Editing a minibinder against UPF0301 protein Rru_A3059

The target was UPF0301 protein Rru_A3059 from Rhodospirillum rubrum.

Target sequence: MPTLLQKHEGYLTGHCLVAMPGMGDPRFEGTVIYLCAHTAEGAMGIVINRELEEISFPDIVGQLGIQPTPFCDDVRVQFGGPVETGRGFVLHTSDYQNEGTLSVDDSMALTATLDVLRAIASGDGPMRVIMALGYAGWGAGQLDGELKGNVWLTVPADRQLVFETAVKDKYTTAMGRLGIDPRLLSENAGHA

Starting binder sequence: LVDFDDKKDSPAMGLLQLKKAIFKLRKALEKGDEEKAKEIFKERRRIGRKYIKDEEDLKKFLKLMDEFEKEAKEFFEEKRKQ

Structure prediction before any mutation:
């Protein structure tokens, strides 16, 4: 295999970023971010542990001209990140595919077309879904530099962490998978 | 309230499309399909020109595509020897 292909596949697409305590950016403190893409050209991810409680998925579906159904009742709406906060994405299991679906890996995909919302409402949607508004973005080399700067930890993502862990528990669950005691990560300036 | 269409270009959509093309390229390499790989490198360059707005970043990207395609050509030549 070409070296440059292996390098692209060695990036952190399909991993979660876990914000280190004291990372210094209040937009991302305490966040868990699912990376939809991490390449030489940049990175894009969805915050998965910041729920938008004031916005309901049935209301979004209705505003988009789709009749809400009971299939819409359990869909969580997340604050996906600070970029393009009015733009919607559905992070979902890879059992759903259409022409607009962008596979992240064998397990998960991202769709940003109305077809996935219609499928959810009709009961033909992905087995698991998260509706996200906005995303986190990094330019070329930016995330790589932040990783060297010790502001993020990384953990492989799976269905349990992304879809089946309560929002309030995702941070500690991700840390637990790394075998890291959060008390050992309290590296605030001036602490001992 | 929510924008759920693809009428506006977005850096995120460009990045996701570039990533999707990498999966296609891997399949072409596994199958020995050199013509498909050439198509995919053309596609990646087109996506990069559309979505990478910084001129220096675009130049770096295009240079990387030239190197990548050269490595792919060498891979296909090596595979034909086996």
């Amino acid at each position: 295999m070409p070296t440059l292909l292996q390098k692209h596949e060695g990036y952190l697409t399909g991993h979660c970023l876990v914000a280190m305590p004291g990372m210094g950016d209040p937009r991302f403190e305490g966040t868990v971010i699912y990376l939809c893409a991490h390449t030489a050209e940049g990175a894009m991810g969805i915050v998965i542990n910041r729920e938008l409680e004031e916005i309901s998925f049935p209301d979004i579906v209705g505003q988009l001209g789709i009749q809400p159904t009971p299939f819409c009742d359990d869909v969580r709406v997340q604050f996906g990140g600070p970029v393009e906060t009015g733009r919607g994405f559905v992070l979902h299991t890879s059992d759903y595919q259409n022409e607009g679906t962008l596979s992240v890996d064998d397990s998960m995909a991202l769709t940003a077309t109305l077809d996935v919302l219609r499928a959810i409402a009709s009961g033909d949607g992905p087995m698991r879904v998260i509706m996200a508004l906005g995303y986190a973005g990094w330019g070329a080399g930016q995330l790589d530099g932040e990783l060297k700067g010790n502001v993020w930890l990384t953990v492989p993502a799976d269905r349990q962490l992304v879809f089946e862990t309560a929002v309030k528990d995702k941070y500690t669950t991700a840390m637990g998978r790394l075998g890291i005691d959060p008390r050992l990560l309290s590296e605030n300036a001036g602490h001992a | 309230l929510v924008d759920f269409d693809d009428k506006k270009d977005s850096p995120a959509m460009g990045l996701l499309q570039l990533k999707k093309a990498i999966f296609k390229l891997r399949k072409a390499l596994e199958k020995g399909d050199e013509e498909k790989a050439k198509e995919i490198f053309k596609e990646r360059r087109r996506i990069g020109r559309k979505y990478i707005k910084d001129e220096e970043d675009l130049k770096k990207f295009l240079k990387l595509m030239d190197e990548f395609e050269k490595e792919a050509k060498e891979f296909f030549e090596e595979k034909r020897k086996q």

Every structure and outcome here reflects a computed prediction of the interface, not a laboratory measurement.

Round 1 made the binder edits L15Y in helix 1 and M65H in helix 3. L15 had packed against target A37, E41, G42, A43 and M44, while M65 had no regular partner. Placed in the starting design, the pair seemed inconsequential for predicted binding, so the start remained the current lead. Neither new side chain could be positioned reliably, leaving the tie unexplained.

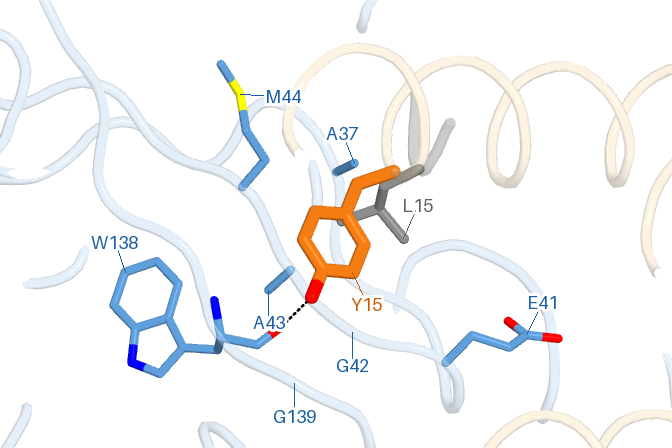
L15Y is shown with target A37 and E41 through M44, with the old side chain gray, the new one orange and target residues blue. Here and below, any dashes link polar atoms that lie close in one sampled model; only those that persist from model to model count as bonds in the text.

Round 2 combined L16Y in helix 1 with F68W in helix 3. Binder L16 had rested on target M44, L102 and L110, and binder F68 on target L4, L5 and H8. Of the current lead and this variant, the better predicted binder was the lead. The variant's geometry was uncertain, but both edits enlarged side chains that were already packed, so crowding was plausible.

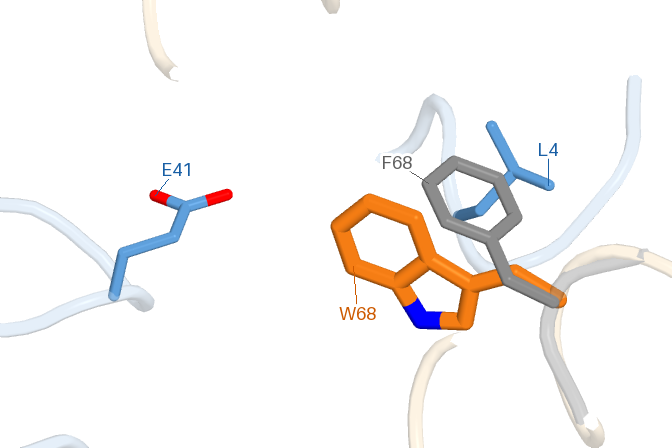
F68W is shown with target L4 and E41, with the old binder laid onto the new pose.

Round 3 put tryptophan at two helix 1 sites with L15W and L29W. Binder L15 had covered the target patch around G42, and binder L29 had touched target M1 and P2. The effect was to reduce predicted binding relative to the current lead. No dependable arrangement emerged to show whether either large ring was at fault.

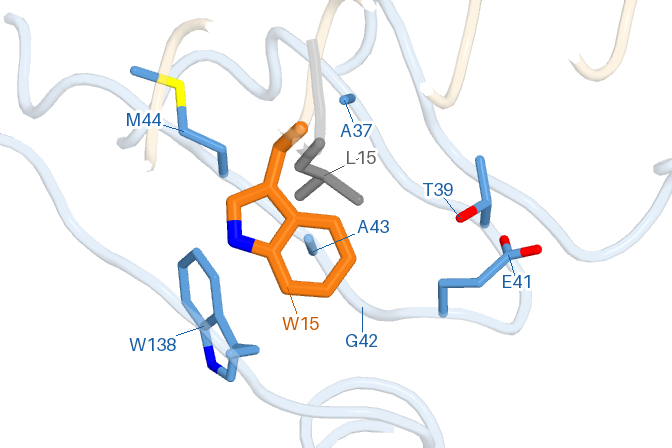
L15W is shown with target A37, T39, E41 through M44 and W138.

Round 4 tried R26Y in helix 1 and M65D in helix 3. Binder R26 had lain against target M1 and L5 and formed a salt bridge with target E9, whereas M65 had no lasting contact. The pair was likely a setback for modelled binding. The new contacts were unclear, but tyrosine cannot supply the positive charge that paired with E9, which may have contributed.

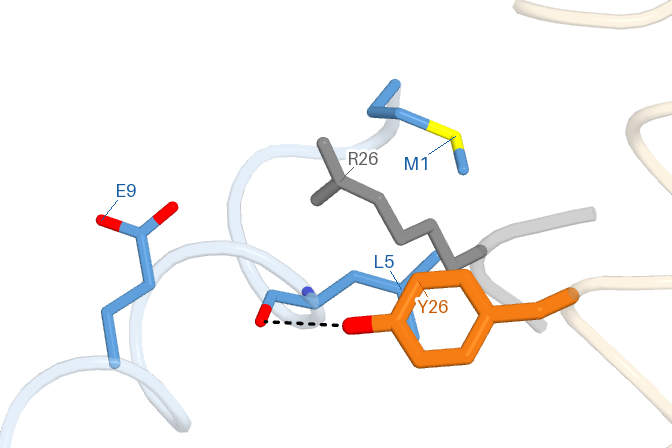
R26Y is shown with target M1, L5 and E9.

Round 5 made V2N in the binder's opening loop, plus L18K and K20L in helix 1. V2 had packed against target I60 and L133, L18 had met target E41, and K20 had only grazed target E99, T101 and L102. These edits were expected to weaken binding. The pose was unresolved, though setting polar asparagine against two hydrophobic residues was one possible cost.

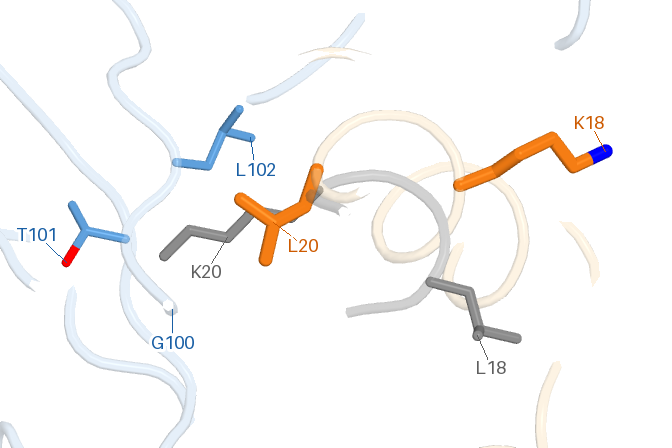
K20L and L18K are shown with target G100, T101 and L102, with the old binder laid onto the new pose.

Round 6 paired A12P in helix 1 with F68W. Binder A12 had touched target Y135, and binder F68 had sat against target L4, L5 and H8. In the current lead, the pair appeared unfavorable to predicted binding. Without a trustworthy structure, neither proline's backbone restriction nor tryptophan's bulk could be singled out.

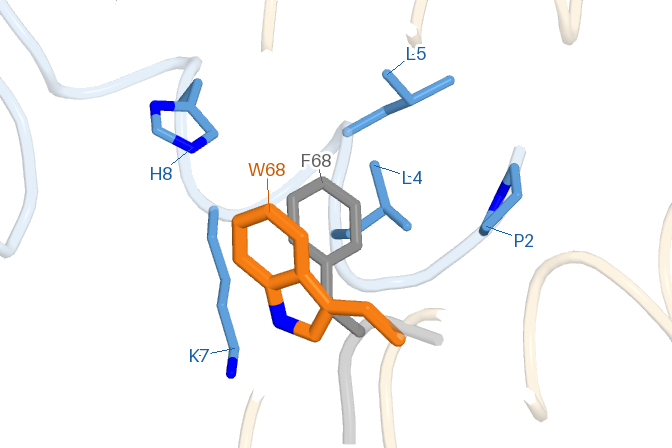
F68W is shown with target P2, L4, L5, K7 and H8.

Round 7 introduced M13W and L15V in helix 1 and F75I in helix 3. M13 had brushed target R87 and F89, L15 had occupied the patch around target G42, and F75 had leaned on target M1 and P2. Between this variant and the current lead, the prediction favored the lead. The new side chains were placed too uncertainly to explain why.

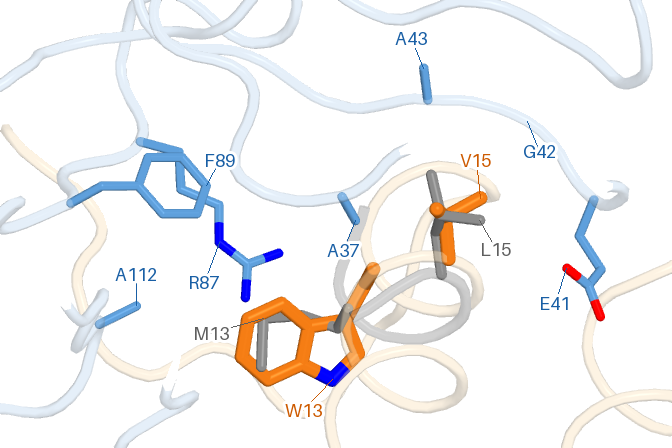
L15V and M13W are shown with target A37, E41, G42, A43, R87 and F89.

Round 8 made K19N and K31N in helix 1 and R44Q in helix 2. Binder K19 had packed against target T13 and A37 and hydrogen bonded to the backbone of target S103. Binder K31 had no regular partner, and binder R44 had formed a salt bridge with target E41. Together the edits improved predicted binding, and the variant became the current lead.

N19 still touched target A37 and now hydrogen bonded to target T13 and the backbone of V104. Neither N31 nor Q44 held a target contact, so the salt bridge was gone. Elsewhere, binder F4 gained target V116, while binder L15 lost target A37 and M44. A short amide able to both donate and accept hydrogen bonds may have suited the polar groups around position 19, although K19N was not tested alone.

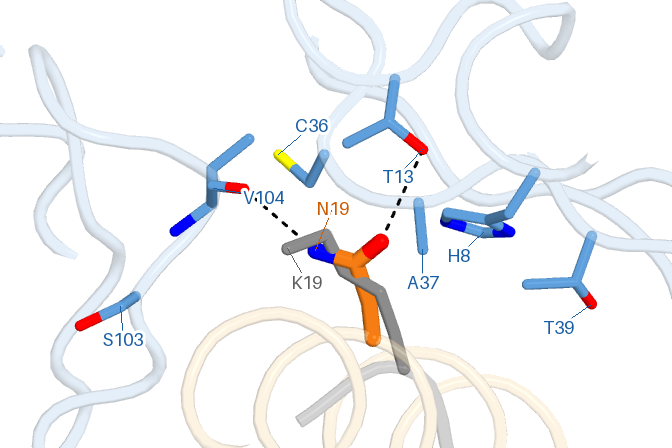
K19N is shown with target H8, T13, A37, S103 and V104.

Round 9 changed neighbors in helix 1 with G14F and L15P. Binder G14 had made no consistent contact, and L15 by now rested on target E41, G42 and A43. The pair was likely an improvement in modelled binding, and both edits joined the current lead.

F14 packed against target E41, while P15 kept target G42 and A43. Binder D6 also gained a backbone hydrogen bond with target A112, and binder N19 a hydrogen bond to target H8. The phenyl ring may have taken over the packing on E41 that leucine left behind. Proline is often tolerated near the start of a helix, which could explain its fit here.

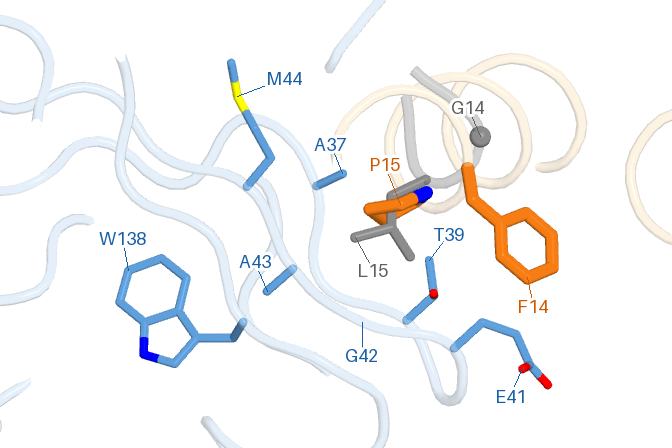
L15P and G14F are shown with target A37, T39, E41 through M44 and W138.

Round 10 tried K8Y in the opening loop with A12F and N19T in helix 1. Binder K8 had made a backbone hydrogen bond to target R87, and A12 had touched target M44 and Y135. N19 had hydrogen bonded to target H8, T13 and the backbone of S103 and V104. The combination was expected to weaken binding and was set aside.

Y8 hydrogen bonded to target E84 and Y135, and F12 extended its packing to target G137 and W138. However, T19 only skimmed its surroundings, and binder F4 lost target L64 and V116. The added aromatic contacts perhaps could not offset these losses, especially the asparagine's hydrogen bonds.

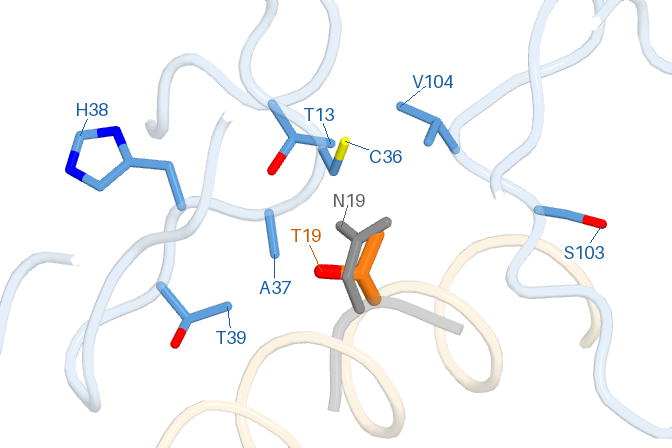
N19T is shown with target T13, C36 through T39, S103 and V104.

Round 11 made K24E in helix 1 and G32L in the following loop. Neither binder residue had been in steady contact with the target. Placed in the current lead, the pair seemed favorable to predicted binding, and both were carried forward. The new residues also stayed off the target, and binder N19 and K20 lost hydrogen bonds to the target backbone at S103 and E99, respectively. The contacts did not explain the gain.

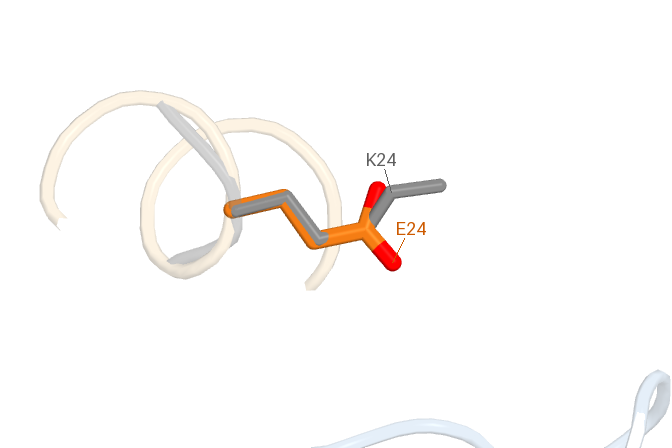
K24E is shown, with no target residue close enough to be drawn.

Round 12 edited helix 1 with L18N, K20L and F23L. L18 had touched target E41, K20 had hydrogen bonded to the backbone of target T101 and lain against L102, and F23 had covered target S103, D105 and D106. Of the two designs, the current lead was by far the better predicted binder. No reliable pose was obtained. Losing lysine's hydrogen bond donor and trimming the nonpolar surface on either side may together have loosened this helix's hold.

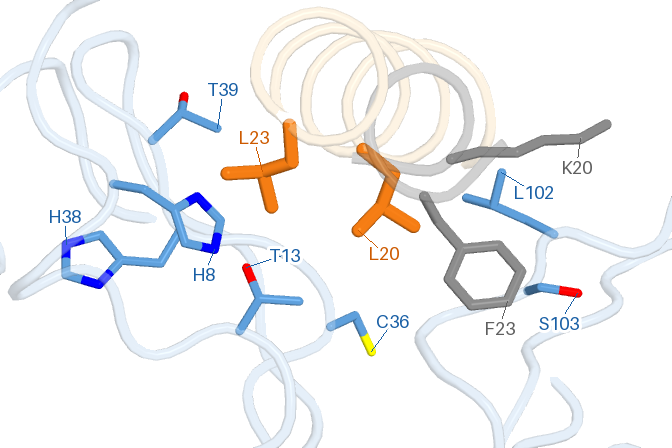
K20L and F23L are shown with target H8, T13, C36, L102 and S103.

Round 13 combined P15Q and N19M in helix 1. Binder P15 had sat against target G42 and A43, and N19 had hydrogen bonded to target H8, T13 and the V104 backbone. The effect was to reduce predicted binding greatly relative to the current lead. The new contacts could not be established, but methionine cannot reproduce an amide's hydrogen bonds, a plausible part of the loss.

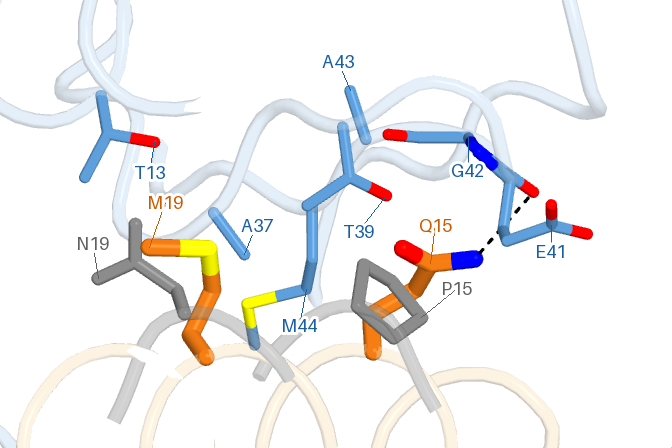
N19M and P15Q are shown with target T13, A37, T39 and E41 through M44.

Round 14 made D3F in the opening loop, P15A in helix 1 and D54S in a later loop. Binder D3 had paired its backbone with that of target G86 and G88, P15 had touched target G42 and A43, and D54 had no regular partner. For modelled binding this was likely a wash, and the current lead stayed.

F3 kept the backbone bonds and added packing on target G86 and R87, A15 kept proline's partners, and S54 remained off the target. Binder F4 lost target F89 and V116. The tie may have reflected offsetting changes around backbone bonds that did not need a particular side chain.

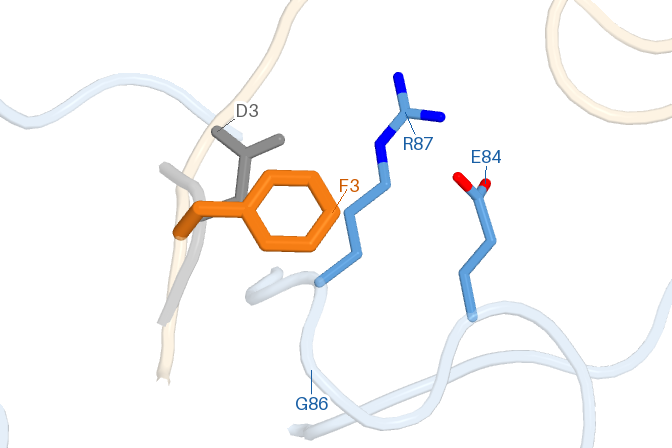
D3F is shown with target E84, G86 and R87.

Round 15 brought together V2I in the opening loop, N19I in helix 1 and F68W in helix 3. V2 had packed against target I60 and L133, N19 had bonded to target H8, T13 and V104, and F68 had rested on target T3 and L4. The edits were expected to weaken binding severely and were not kept. The structure was too uncertain to read, but isoleucine's lack of side chain hydrogen bonds and tryptophan's size were both possible causes.

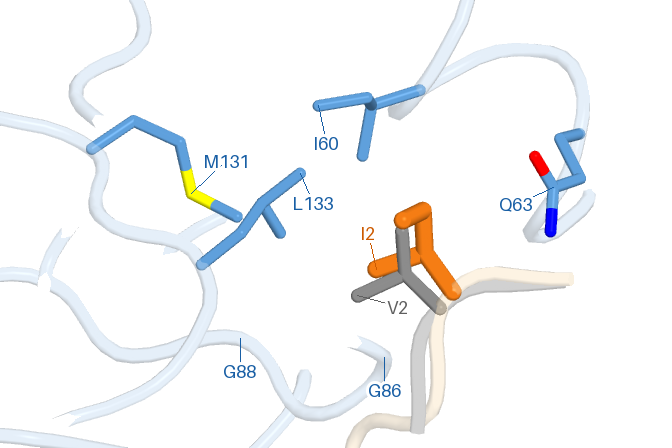
V2I is shown with target I60, Q63, M131 and L133.

Round 16 tried F14G and I22L in helix 1. Binder F14 had packed against target E41, and binder I22 against target H8. The pair seemed slightly unfavorable to predicted binding, so the current lead stood. L22 still met H8, but G14 had no lasting contact, binder P15 lost target A43, and binder N19 lost its bond to H8. This suggested a modest contribution from the phenyl ring, though I22L could have shared the responsibility.

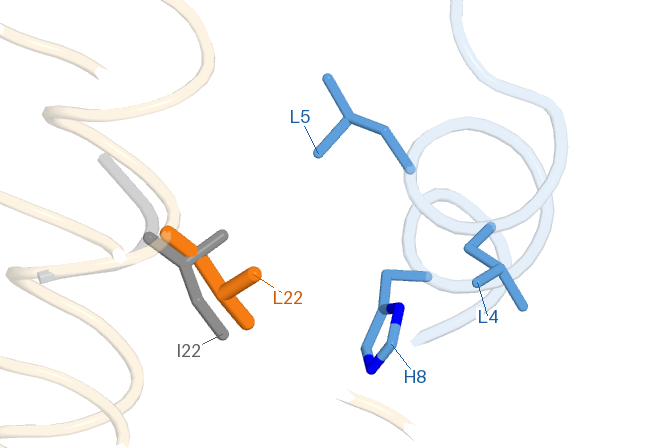
I22L is shown with target L4, L5 and H8.

The best design overall came from round 11 and carried G14F, L15P, K19N, K24E, K31N, G32L and R44Q. It was predicted to bind far better than the start, with moderate confidence in its modelled interface.

Final binder sequence: LVDFDDKKDSPAMFPLQLNKAIFELRKALENLDEEKAKEIFKEQRRIGRKYIKDEEDLKKFLKLMDEFEKEAKEFFEEKRKQ

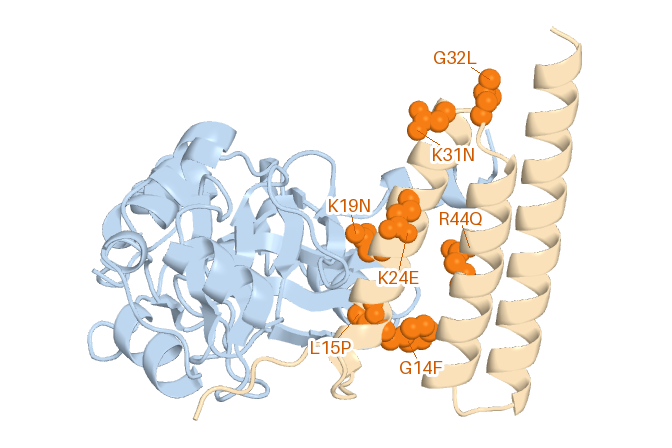
The whole final complex is shown with the target pale blue, the binder pale orange and the side chains that differ from the start as orange spheres.

Against this target, the predictions favored an opening loop with hydrophobic side chains at positions 2 and 4. Binder V2 lay on target I60 and L133, and binder F4, never edited, sat in a broad pocket including target L64, F89, V90, L114, L117 and M131. Binder position 3 bonded through its backbone with either aspartate or phenylalanine.

Along binder helix 1, the predictions favored asparagine at 19, hydrogen bonding to target H8, T13 and the V104 backbone. They also favored phenylalanine at 14 against target E41, beside a compact proline or alanine at 15, although tyrosine at 15 had been tolerated in the starting design. Binder L16 and F23 supplied packing, K20 bonded to the target backbone, and R26 paired with target E9. In helix 3, binder F68 and E71 held the target's N-terminal end. Binder E24 and L32 were favored as a pair without steady target contact.

The predictions disfavored variants that replaced binder N19 with threonine, methionine or isoleucine, enlarged L16 or F68, or removed the positive side chains of K20 or R26. Each of those edits came with others, so the warnings were firmest where they recurred, at binder positions 19 and 68.